# Mutating a nanobody against a spore coat protein

The surface covered by this nanobody was almost entirely helical, with leucine, valine and alanine side chains lying among charged and polar ones. It belonged to a spore coat protein from Alicyclobacillaceae.

Target sequence: MACTEALLDALTQTHRALMAYSRCLDVLEDKEERDRFEQVCVDLATQAKTLQDHLLGYALYWGHGRGDVKGSDPA

Starting nanobody: QVQLQESGGGLVQAGGSLKLSCTASGLTLDYFSVGWFRQIARKKREFVASITSIDGITNYLDSVKGRFIISRDDAKNTLYLQMNSLKPEDTAVYYCAARFASKGLRDPDRYSYWGQGTQVTVSS

Residues are numbered sequentially along each chain, not by an antibody scheme. All structures and outcomes were computed, and none was tested experimentally. Each trial was built on and compared with the reference, the best design so far, and only mutations that produced a new reference were carried forward.

## Trial 1: F100Y

Phe100, in the binder's CDR3 loop, lay against target Leu18, Ser22, Leu25 and Cys41, its backbone hydrogen-bonded to Glu38. Once F100Y was introduced, the nanobody was predicted to bind about as before. Tyrosine kept these contacts and added a hydrogen bond to the target's Leu18 backbone, perhaps only repaying the cost of removing water from its hydroxyl.

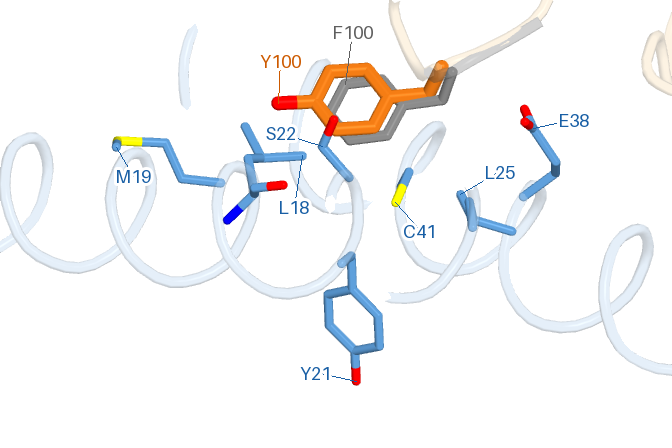
F100Y, with the old side chain gray, the new one orange, and target residues including Leu18, Leu25 and Cys41 blue. These views use one predicted model apiece and draw its polar contacts as dashes; the text counts only contacts that most of the models share.

## Trial 2: T28V

Thr28, in the binder's CDR1, rested on target Lys49. With T28V, the nanobody was expected to bind more tightly, and this became the reference. Valine touched target Thr46 as well as Lys49, and probably suited the nonpolar parts of both.

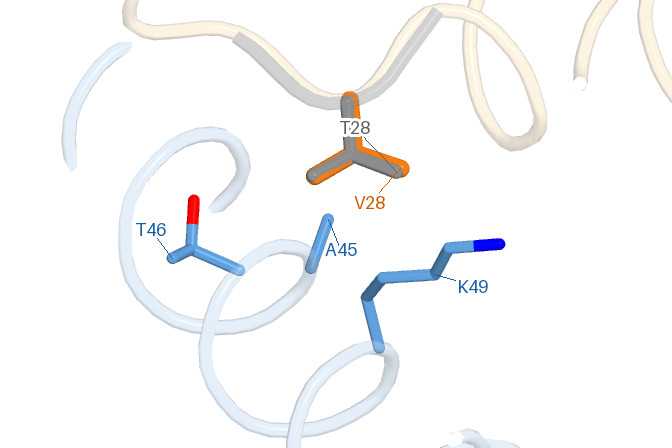
T28V beside target Ala45, Thr46 and Lys49.

## Trial 3: S112V

Ser112 in CDR3 hydrogen-bonded to target Asp35 and leaned on Glu38. Predicted affinity with S112V was severely compromised. Valine still touched Glu38 but lost the hydrogen bond, suggesting that this acidic patch needed a polar partner. A new salt bridge from binder Arg99 to target Glu38 did not compensate.

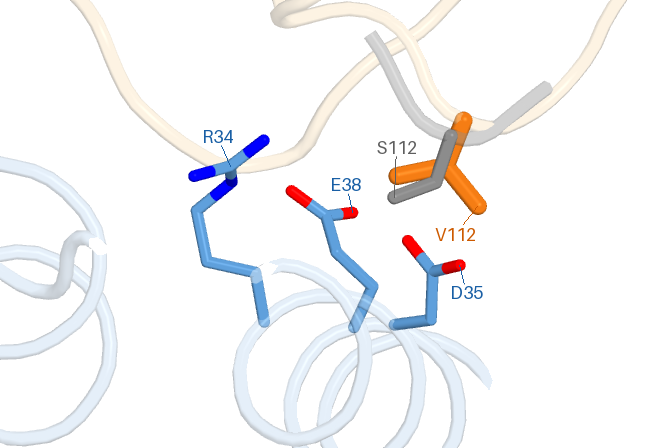
S112V beside target Arg34, Asp35 and Glu38.

## Trial 4: L27V and Y113T

Leu27 in CDR1 grazed target Val42, while Tyr113 in CDR3 covered target Glu38 and Val42 and hydrogen-bonded to Gln39. Modelled binding with L27V and Y113T went down sharply. The nanobody could not be placed reliably. Losing the aromatic ring was a plausible cause, but neither mutation was tried alone.

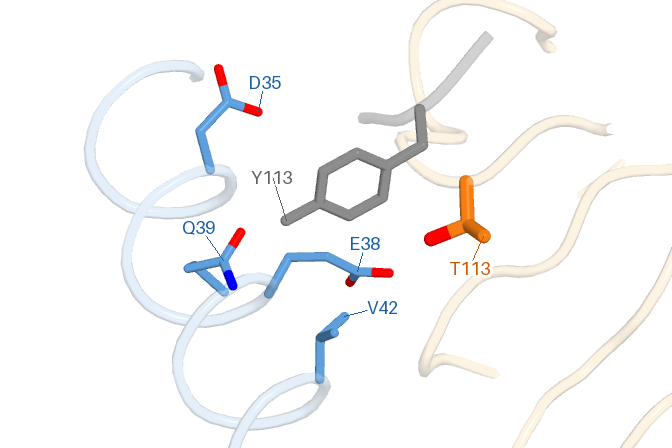
Y113T with target Glu38, Gln39 and Val42.

## Trial 5: R99I

Arg99 in CDR3 hydrogen-bonded to the target's Leu25 backbone, close to the like charge of target Arg34. Once R99I was made, the nanobody was predicted to bind more loosely. Isoleucine only brushed target Arg34 and Glu38, and removing a positive charge near Glu38 may have outweighed any relief from repulsion.

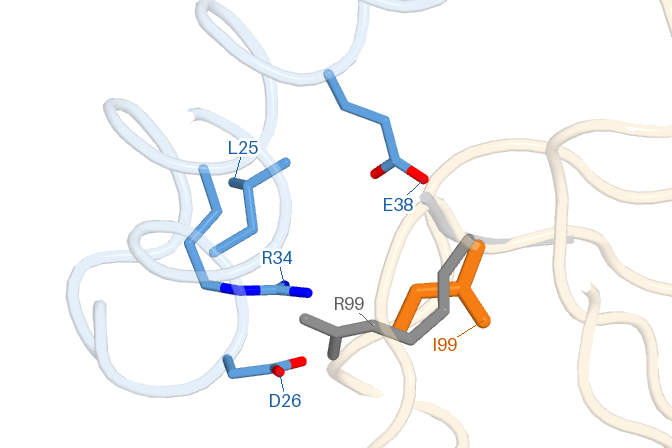
R99I among target Leu25, Arg34 and Glu38.

## Trial 6: A101H

Ala101 in CDR3 touched target Leu25. With A101H, the nanobody was expected to bind about as tightly. Histidine skimmed target Ser22. Elsewhere, hydrogen bonds to target Leu25 and Asp26 disappeared and one to Lys31 formed, changes that may have offset each other.

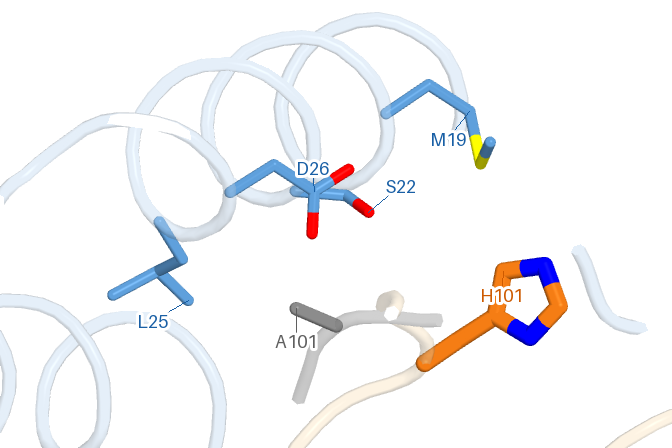
A101H near target Ser22, Leu25 and Asp26.

## Trial 7: R99H and S112N

Binder Arg99 bonded to the target's Leu25 backbone, and binder Ser112 to target Asp35. Computed affinity with R99H and S112N was greatly reduced. Histidine scarcely reached target Glu38, while asparagine hydrogen-bonded to target Lys31, Asp35 and Glu38. The mostly uncharged histidine or the bulkier asparagine could have been responsible; extra hydrogen bonds did not ensure a better design.

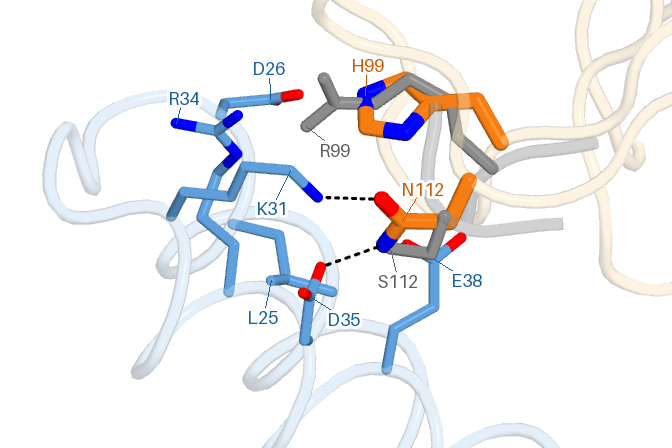
R99H and S112N with target Leu25, Lys31, Asp35 and Glu38.

## Trial 8: R99K and F100Y

Binder Arg99 sat near target Arg34 and bonded to Leu25, while binder Phe100 covered the patch around target Leu18. Predicted binding with R99K and F100Y went up, and both entered the reference. Lysine lightly touched target Glu38, and tyrosine again bonded to the Leu18 backbone. Since F100Y alone had been neutral in the starting design, lysine was the likelier contributor, perhaps by keeping a positive charge without crowding Arg34.

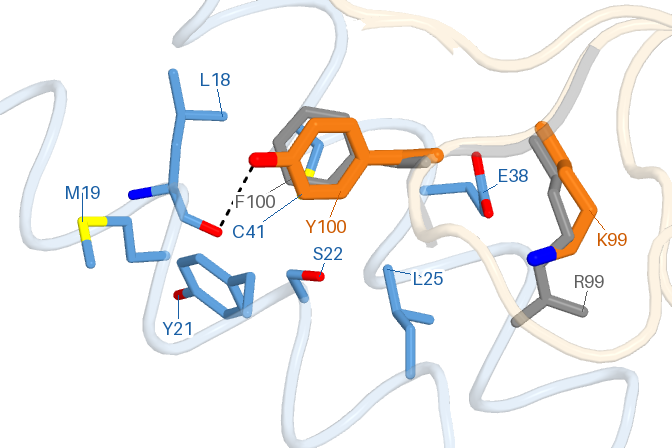
R99K and F100Y with target Leu18, Leu25, Glu38 and Cys41.

## Trial 9: K99Q

Binder Lys99 made only glancing contact with target Glu38. Once K99Q was introduced, the nanobody was predicted to bind far more loosely. Glutamine touched Glu38 just as lightly, so direct contact explained little. The likely loss was electrostatic attraction, which acts without close packing.

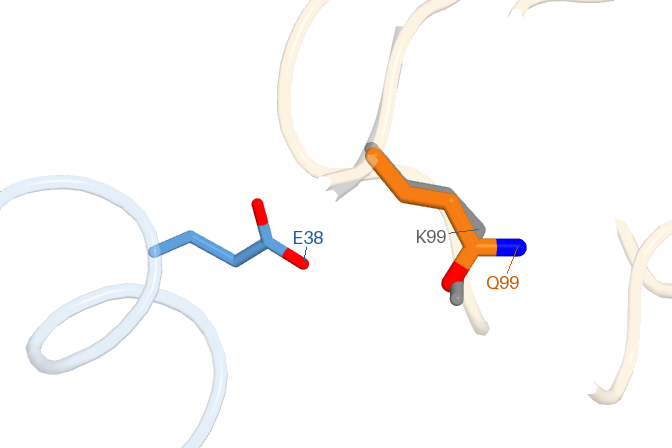
K99Q beside target Glu38.

## Trial 10: Y100I

Binder Tyr100 lay across target Leu18, Ser22, Leu25 and Cys41. With Y100I, binding was expected to be about as tight. Isoleucine met target Leu18, Glu38 and Cys41 and kept the backbone hydrogen bond to Glu38, suggesting that hydrophobic bulk sufficed without a ring.

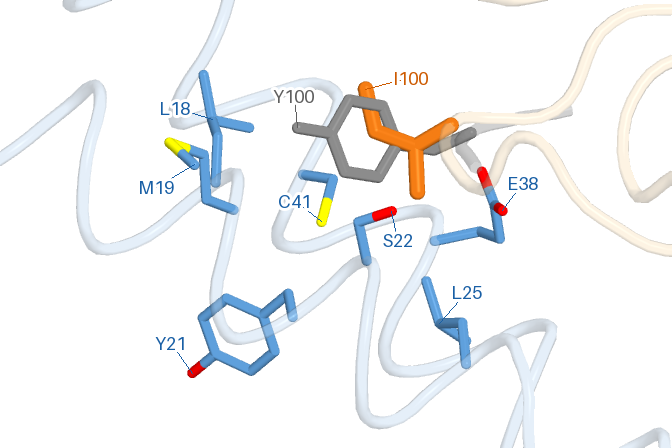
Y100I with target Leu18, Glu38 and Cys41.

## Trial 11: A101I and Y113P

Binder Ala101 now rested on target Ser22, and binder Tyr113 still engaged target Glu38, Gln39 and Val42. Predicted affinity with A101I and Y113P was badly compromised, and no dependable arrangement of the complex emerged. Proline may have removed packing and distorted the backbone, although a contribution from isoleucine could not be excluded.

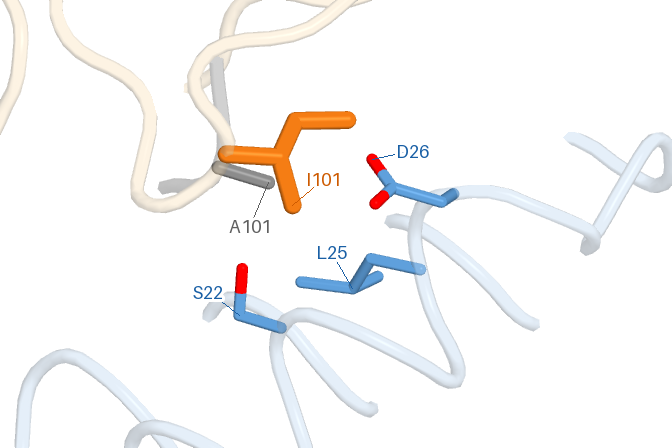
A101I with target Ser22, Leu25 and Asp26.

## Trial 12: S102N

Ser102 in CDR3 just reached target Asp26. Modelled binding with S102N essentially stayed put. Asparagine made the same marginal contact, so there was probably little to gain or lose.

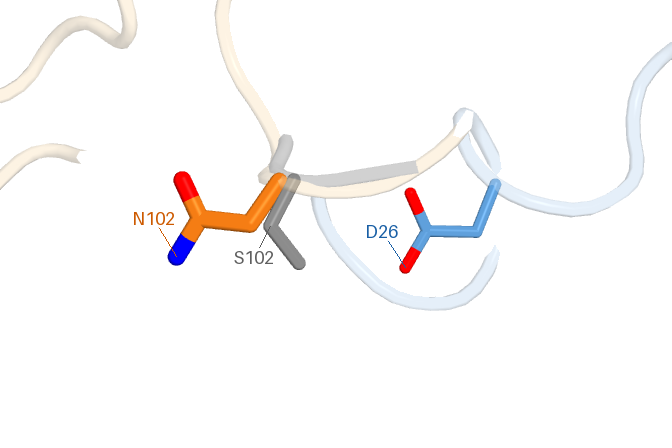
S102N beside target Asp26.

## Trial 13: K99R and A101E

Binder Lys99 grazed target Glu38, and binder Ala101 touched target Ser22. Once K99R and A101E were made, the nanobody was predicted to bind more loosely. Arginine still grazed Glu38. Glutamate hydrogen-bonded to Ser22 but approached the negative target Asp26, which lost its bond to the backbone of binder Lys103. Charge repulsion, the return to arginine, or both could have been responsible.

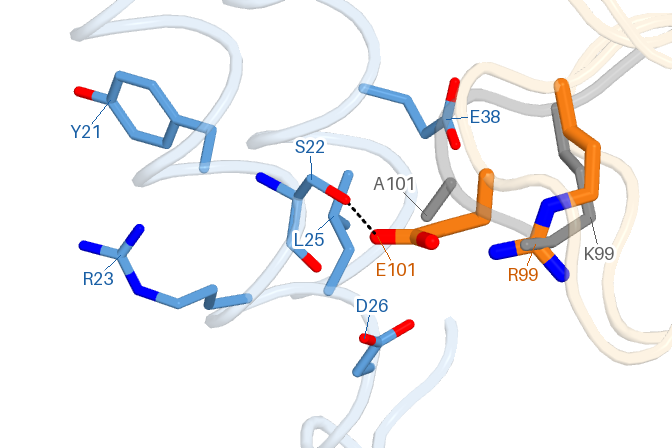
K99R and A101E with target Ser22, Asp26 and Glu38.

## Trial 14: Y31F and R110S

Tyr31 in CDR1 hydrogen-bonded to target His15 and Gln52 and nestled against Leu18, Ala45 and Ala48. Arg110 in CDR3 lay against target Arg34 despite their like charges. With Y31F and R110S, the nanobody was expected to bind much less tightly. Its position became too uncertain to assign contacts. Loss of the tyrosine hydroxyl was a reasonable explanation, but could not be separated from loss of the arginine.

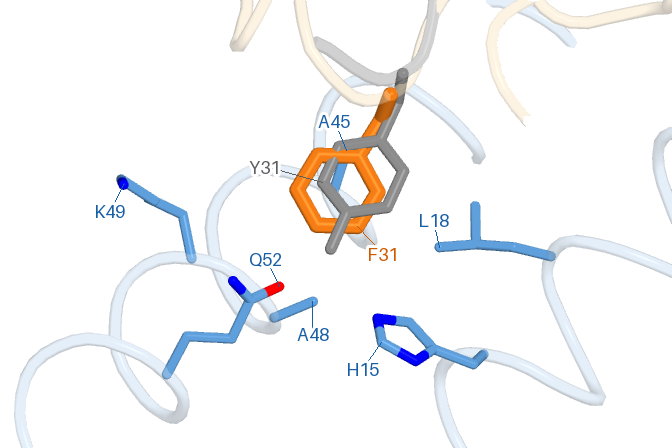
Y31F with target His15, Leu18 and Gln52.

## Trial 15: A101R and Y113F

Binder Ala101 contacted target Ser22, while binder Tyr113 covered target Glu38 and Val42 and bonded to Gln39. Computed affinity with A101R and Y113F was improved, making this the reference. Arginine's backbone hydrogen-bonded to Ser22, and binder Ser102 settled against target Leu25. Phenylalanine kept the ring contacts without the Gln39 bonds, which therefore seemed dispensable. Positive charge near target Asp26 may have helped, but neither mutation was isolated.

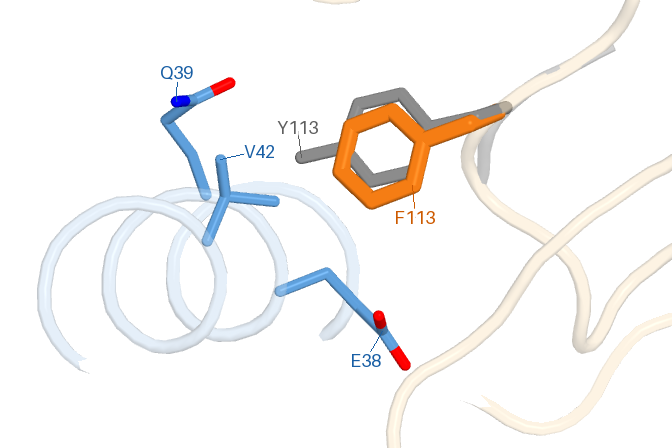
Y113F beside target Glu38, Gln39 and Val42.

## Trial 16: V34L and D107N

Neither binder Val34 in CDR1 nor Asp107 in CDR3 consistently touched the target. Predicted binding with V34L and D107N stayed about level, and the reference stood. The replacements also made no lasting contact, which probably explained the result.

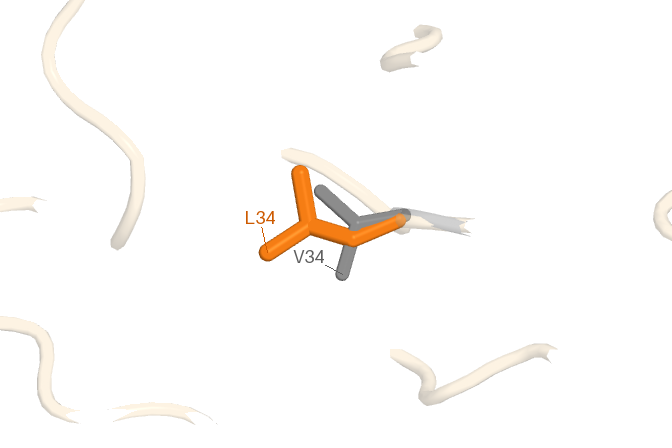
V34L in the binder, with no target residue near enough to be drawn.

## What the target wants from a binder

The best design carried T28V, R99K, F100Y, A101R and Y113F. It was predicted to bind far better than the starting nanobody, with moderate confidence in its modelled interface.

Final nanobody: QVQLQESGGGLVQAGGSLKLSCTASGLVLDYFSVGWFRQIARKKREFVASITSIDGITNYLDSVKGRFIISRDDAKNTLYLQMNSLKPEDTAVYYCAAKYRSKGLRDPDRYSFWGQGTQVTVSS

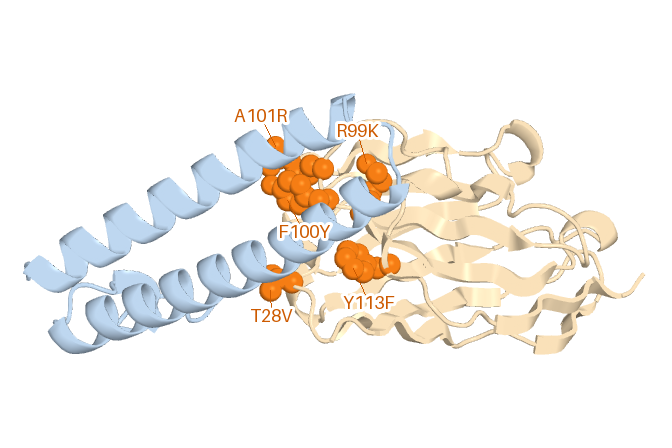
The final complex, with the target pale blue, the binder pale orange and the mutated side chains as orange spheres.

In CDR1, the predictions favored valine at position 28 against target Lys49, and retaining Tyr31 beside target His15 and Gln52. In CDR3, they favored a positive residue at 99, apparently best as lysine, near target Glu38; an aromatic or branched hydrophobic residue at 100 against target Leu18 and Cys41; serine at 112 for target Asp35; and an aromatic ring at 113 over target Glu38 and Val42. Binder position 101 accommodated histidine or arginine.

The predictions disfavored uncharged residues at binder position 99 and valine at 112. Less certainly, because these mutations came in pairs, they argued against removing the hydroxyl at 31, removing the ring at 113, or placing a negative charge at 101 beside target Asp26.